# Designing a minibinder against the helical surface of Avd

The target was Avd, an accessory protein of a diversity-generating retroelement from Chloroflexota. Its binding site was a helical surface where aromatic and aliphatic side chains lay among charged and polar ones.

Target sequence: MQESPIFTRTYDLLRWLLAATRKFPREQRFVLAARVQDAAFDVQAAITAAAQDRSHTAEHLVAADVALALLRKHLLLCHDMALLSADQYRHASELTAEVGRLLGTWRKRAGGES

Starting minibinder, 67 residues: SWEKLLKLADKIVKSPAFQEAYKKNPEGAKELKKKIEKIIEENKDDEDNKFVIRLLIAMVNTAIAIA

The structures and binding changes described here were all computed, not measured.

At the start, the binder engaged mainly through helices 1 and 4. Its Leu55 sat against target Tyr11, Leu14, Arg15 and Leu18, while its Asp10, Asp48 and Arg54 formed salt bridges with target Arg15, Arg22 and Asp38, respectively. Every swap was in the binder, and each variant was built on and compared with the baseline, the best design up to that point.

## Helix 4 and the middle of the site

Computed for p.Ala65Met: weaker binding. Ala65, near the end of helix 4, had rested against target Gln52. The methionine variant could not be placed reliably, so crowding by the longer side chain was only a possible explanation. Alanine stayed.

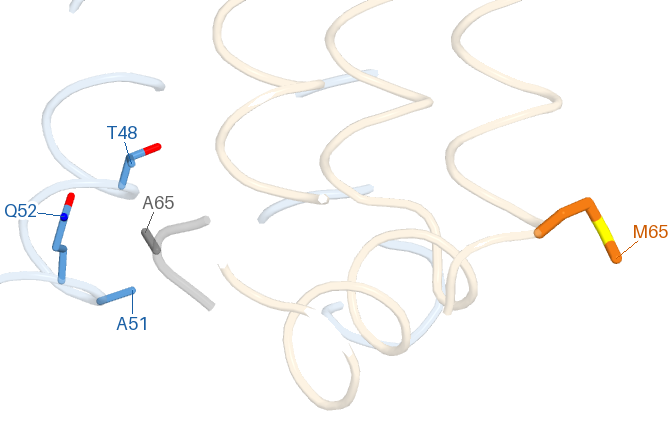
The p.Ala65Met swap laid onto the earlier pose, with the old side chain gray, the new one orange and target Thr48, Ala51 and Gln52 blue. Only one of the repeated predictions is pictured each time, with dashes for its possible hydrogen bonds; the text follows the consensus of the predictions, so the two can differ.

The pair p.Val13Phe/p.Ala63Tyr yielded a binder predicted to grip about as firmly as the baseline. Val13 in helix 1 had touched target Tyr11, whereas neither new ring found a lasting partner. The binder shifted, losing contacts such as its Asp10 hydrogen bond to target Tyr11 and gaining others, including a salt bridge from its Glu42 to target Arg15. These changes may have cancelled out, and neither swap was kept.

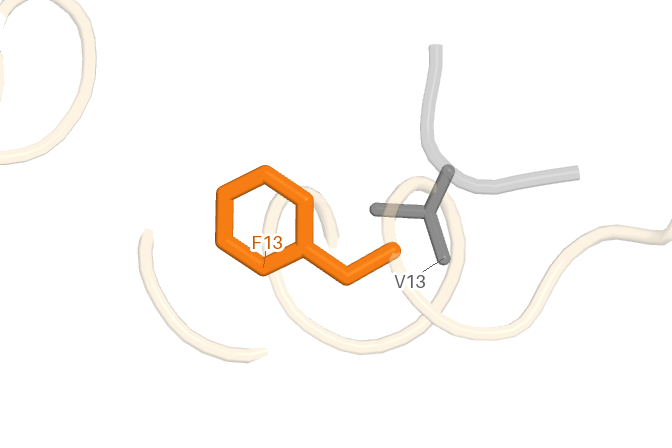
The p.Val13Phe swap, with the old binder laid onto the new pose.

With p.Asn61Thr present, the binder's hold was expected to loosen. Asn61 had only grazed target Thr48, and the variant had no dependable pose, so contacts explained little. Beta-branched threonine may have suited this part of helix 4 poorly. It was dropped.

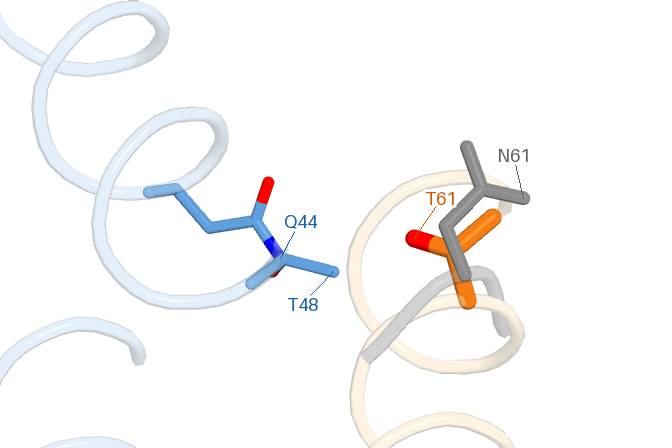
The p.Asn61Thr swap beside target Gln44 and Thr48.

## Around target Leu18, Arg22 and Phe41

As a result of p.Asp48Glu/p.Phe51Val, predicted affinity was gained. In helix 4, the longer Glu48 preserved the salt bridge to target Arg22. Val51 retained the packing against target Leu18 and Gln37 and added Phe41, while binder Trp2 now reached target Leu18. A smaller residue at 51 may have let the surfaces settle together, although neither swap was tested alone. Both entered the baseline.

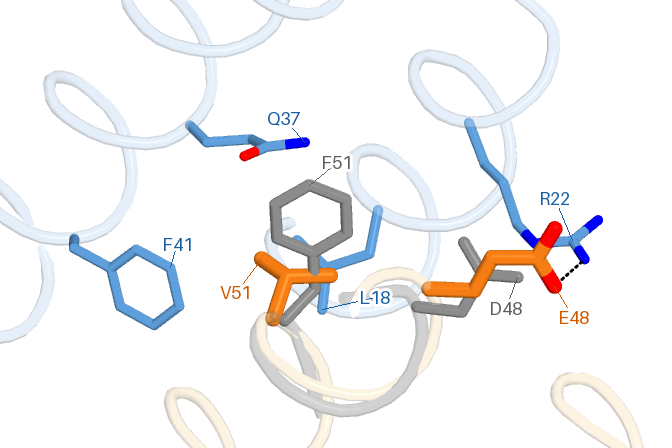
The p.Asp48Glu/p.Phe51Val swaps with target Leu18, Arg22, Gln37 and Phe41.

The variant p.Trp2Tyr/p.Phe18His showed enhanced binding in the prediction. Trp2, at the start of helix 1, had covered target Leu18, Ala19 and Arg22, but the smaller tyrosine touched only Arg22. Binder position 18, in helix 2, had no persistent target contact before or after. The contacts did not explain the gain, and both swaps were carried forward.

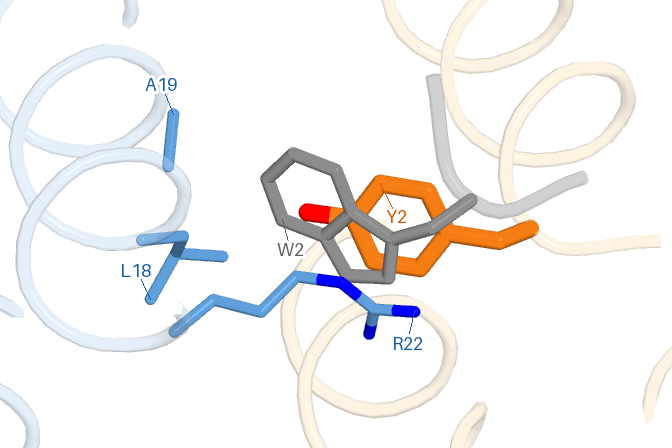
The p.Trp2Tyr swap with target Leu18, Ala19 and Arg22.

It seemed from the modelling that p.Arg54Lys bound more strongly than the baseline. Like arginine, lysine paired with target Asp38 and lay against Phe41. The differences appeared in helix 1: binder Tyr2 gained a hydrogen bond to the backbone of target Leu18, and binder Leu6 reached target Leu18 and Ala19, while binder Ala9 and Asp10 stopped packing against target Tyr11. The slimmer cation perhaps allowed better seating. Lys54 was kept.

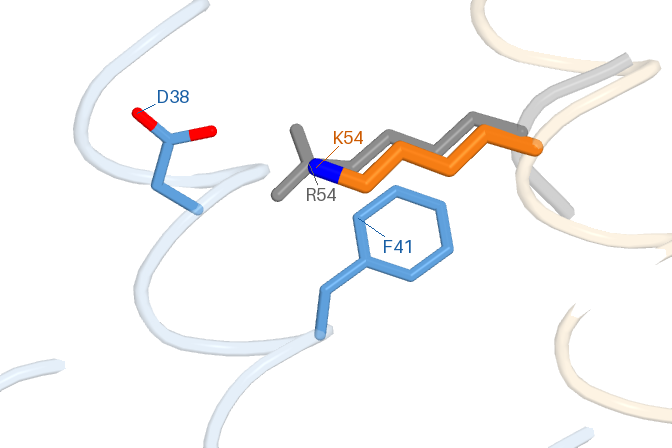
The p.Arg54Lys swap with target Asp38 and Phe41.

## The leucine patch and its charged border

Computed for p.Leu6Glu/p.Ile66Gln: far weaker binding. Leu6 had nestled against target Arg15, Leu18 and Ala19, and Ile66 against target Phe7. No reliable pose emerged. Making both positions polar probably sacrificed hydrophobic burial, though their effects could not be separated. The pair was rejected.

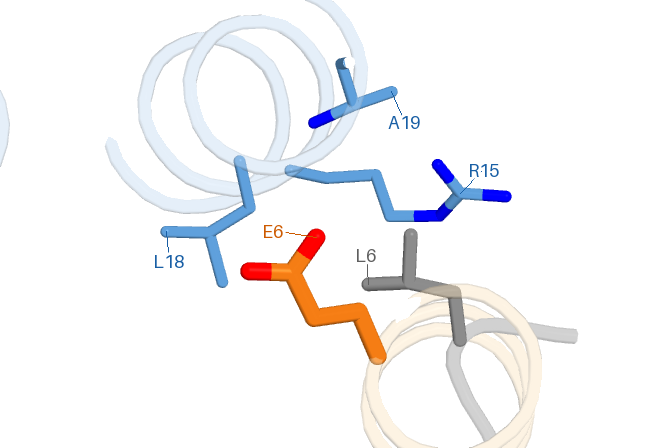
The p.Leu6Glu swap laid onto the earlier pose, with target Arg15, Leu18 and Ala19.

The swap p.Leu55Asp yielded a binder predicted to grip far less firmly. Leu55 had occupied the hydrophobic centre formed by target Tyr11, Leu14, Leu18 and Phe41, and the variant could not be docked convincingly. The likely cause was the cost of stripping water from a carboxylate in such surroundings. Leucine stayed.

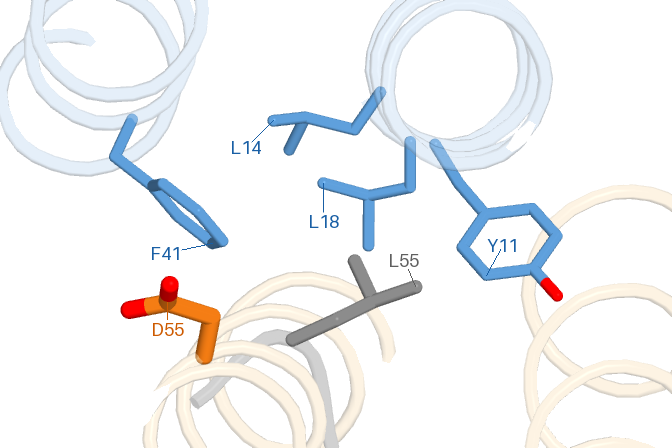
The p.Leu55Asp swap laid onto the earlier pose, with target Tyr11, Leu14, Leu18 and Phe41.

With p.Leu6Gln present, the modelled hold loosened greatly. Leucine's packing on target Arg15, Leu18 and Ala19 gave way to an uncertain pose. Even an uncharged polar residue fared badly here, suggesting that leucine's nonpolar surface or shape mattered. The swap was discarded.

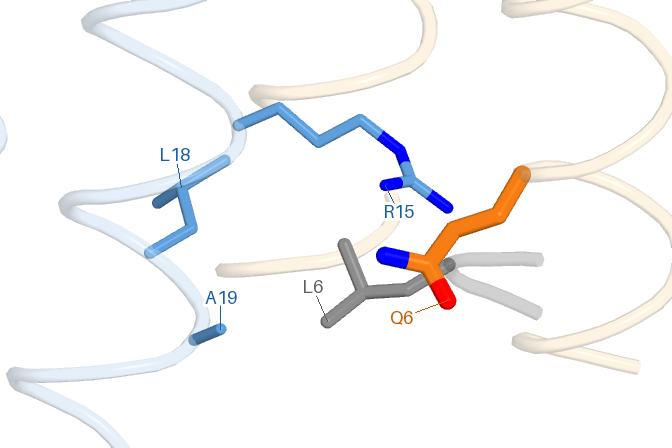
The p.Leu6Gln swap with target Arg15, Leu18 and Ala19.

As a result of p.Asp10Leu/p.Glu48Tyr, much predicted affinity was lost. Asp10 had hydrogen-bonded to target Tyr11 and paired with Arg15, while Glu48 had paired with target Arg22. Neither replacement could complement an arginine's charge, which plausibly explained the lack of a trustworthy pose. Both acids were retained.

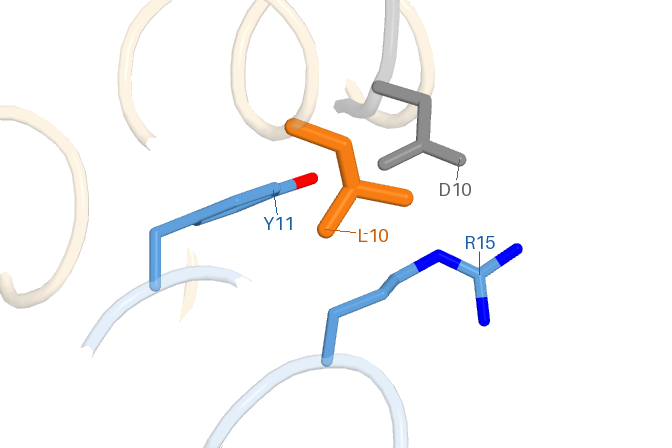
The p.Asp10Leu swap laid onto the earlier pose, with target Tyr11 and Arg15.

## Helix 2 and target Phe7

The variant p.Tyr22Met showed enhanced computed binding. Both the old and new side chains leaned from helix 2 onto target Phe7, so the contacts gave no clear reason. Flexible methionine may have fitted that ring more comfortably than rigid tyrosine. Met22 joined the baseline.

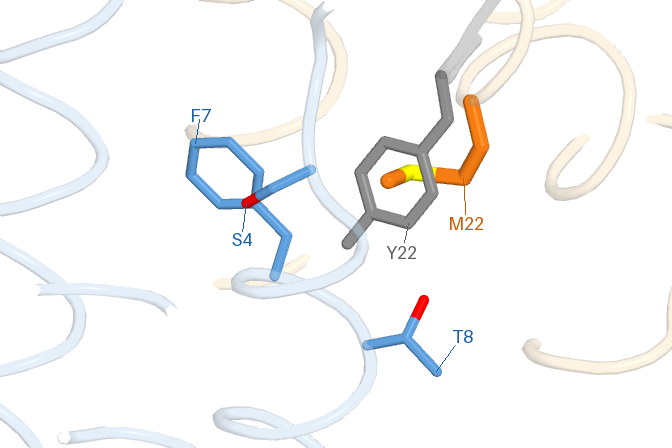
The p.Tyr22Met swap with target Ser4, Phe7 and Thr8.

## The target helix from Tyr11 to Arg22

It seemed from the prediction that p.Leu6Met/p.Val13Leu bound far less strongly than the baseline. Met6 kept target Leu18 but lost Arg15 and Ala19, while Leu13 touched target Arg15 as well as Tyr11. Binder Tyr2 stopped packing against target Leu18, and binder Leu55 left target Tyr11. New hydrogen bonds to that tyrosine from binder Ala58 and Thr62 apparently did not compensate. Neither swap was kept.

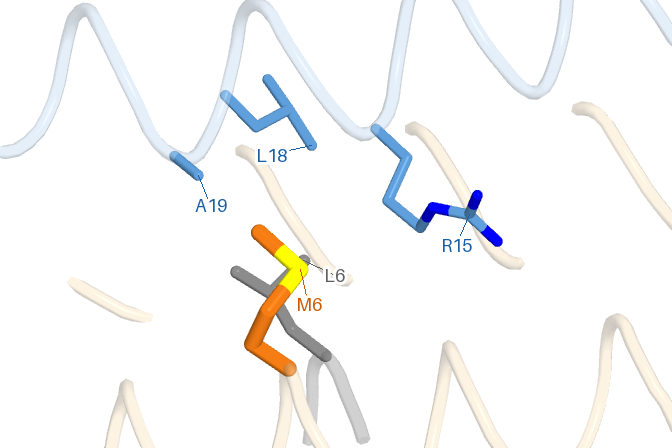
The p.Leu6Met swap with target Arg15, Leu18 and Ala19.

With p.Glu48Leu present, the hold was predicted to loosen sharply. The swap removed the acid that had paired with target Arg22, and no reliable placement remained. Since both aspartate and glutamate had formed that bridge, this single change pointed to a need for negative charge. Glu48 stayed.

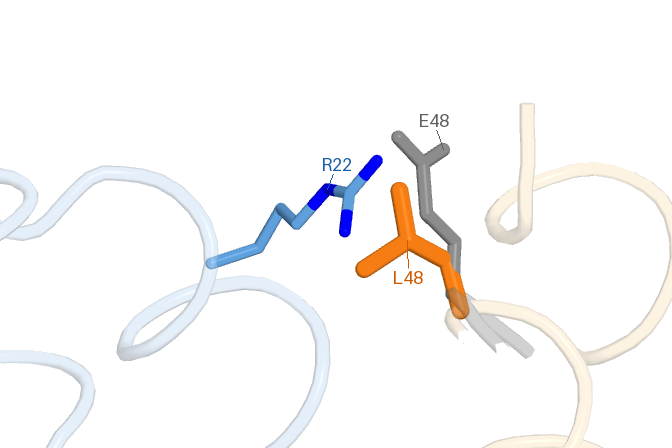
The p.Glu48Leu swap laid onto the earlier pose, with target Arg22.

As a result of p.Leu55Phe/p.Asn61Thr, computed affinity fell steeply. Phe55 kept target Tyr11, Leu14 and Leu18 but traded Phe41 for Arg15, and Thr61 met target Gln44 and Thr48. Binder Tyr2, Leu6 and Ala65 lost their packing against target Leu18, Ala19 and Gln52, respectively. The larger ring may have wedged the surfaces apart, but Thr61 had already been unfavourable alone. The baseline stood.

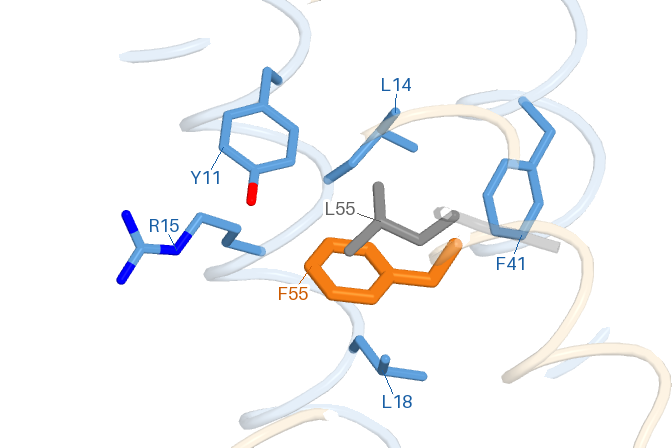
The p.Leu55Phe swap with target Tyr11, Leu14, Arg15, Leu18 and Phe41.

Computed for p.Leu6Met/p.Lys7Glu: much weaker binding. Met6 touched target Arg15 and Leu18 but missed Ala19, and binder Tyr2 again lost its packing against target Leu18. Lys7 had merely brushed target Arg15, and Glu7 formed no lasting contact despite its complementary charge. Poorer helix 1 packing was a plausible cause, and the pair was dropped.

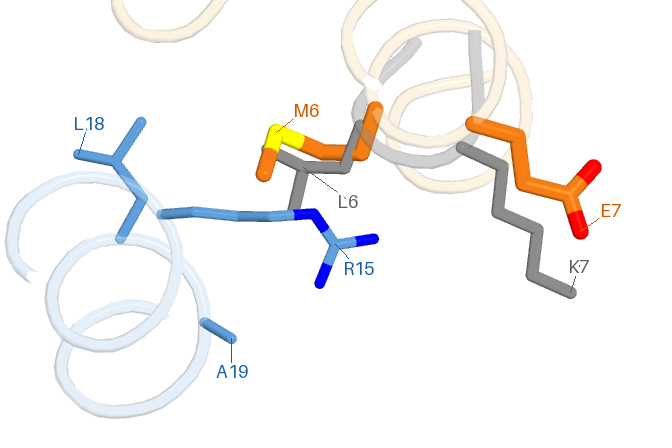
The p.Leu6Met/p.Lys7Glu swaps with target Arg15, Leu18 and Ala19.

The pair p.Leu6Met/p.Lys50Arg yielded a binder expected to grip less firmly. Position 50 in helix 4 stayed clear of the target, and Met6 again missed target Ala19. Binder Glu3 gained a salt bridge to target Arg22, but binder Tyr2 lost both its packing and its hydrogen bond with target Leu18. The recurring losses suggested that methionine could not reproduce leucine's branched fit, although it was never tested alone. Neither swap was kept.

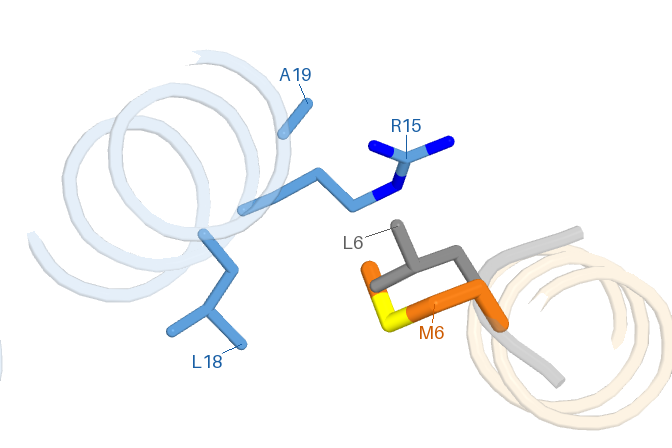
The p.Leu6Met swap beside target Arg15, Leu18 and Ala19.

## The whole interface

The best design carried p.Trp2Tyr/p.Phe18His/p.Tyr22Met/p.Asp48Glu/p.Phe51Val/p.Arg54Lys. It was predicted to bind far better than the start, with a confidently modelled interface.

Final sequence: SYEKLLKLADKIVKSPAHQEAMKKNPEGAKELKKKIEKIIEENKDDEENKVVIKLLIAMVNTAIAIA

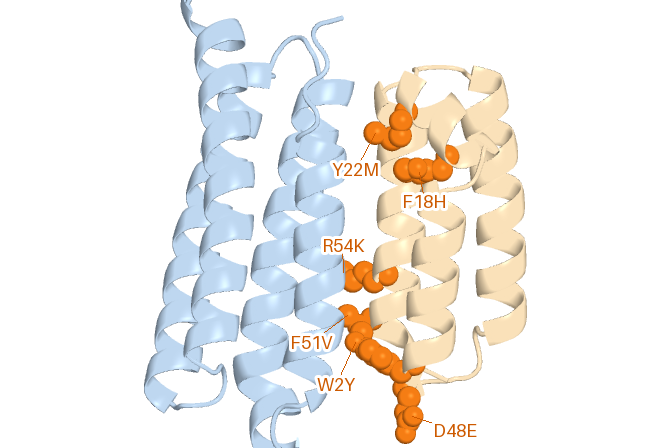
The final complex, with the target pale blue, the binder pale orange and side chains that differ from the start as orange spheres.

The predictions favoured a compact aliphatic core, with binder Leu6, Val51 and Leu55 gathered around target Leu18 and the latter two also reaching Phe41. At its border they favoured acids at binder positions 10 and 48, facing target Arg15 and Arg22, with direct evidence only for 48. Lysine was preferred to arginine at 54, where the final model retained packing against target Phe41 but not the Asp38 salt bridge.

At one end, binder Tyr2 hydrogen-bonded to the backbone of target Leu18. At the other, binder Met22, Thr62 and Ile66 covered target Phe7, with Thr62 also hydrogen-bonding to target Gln44 and Thr48. The predictions argued against polar residues at binder positions 6 and 55, loss of the acid at 48, threonine at 61 and methionine at 65. From paired swaps only, they also cautioned against methionine at 6 and phenylalanine at 55, where shape seemed to matter as well as hydrophobicity.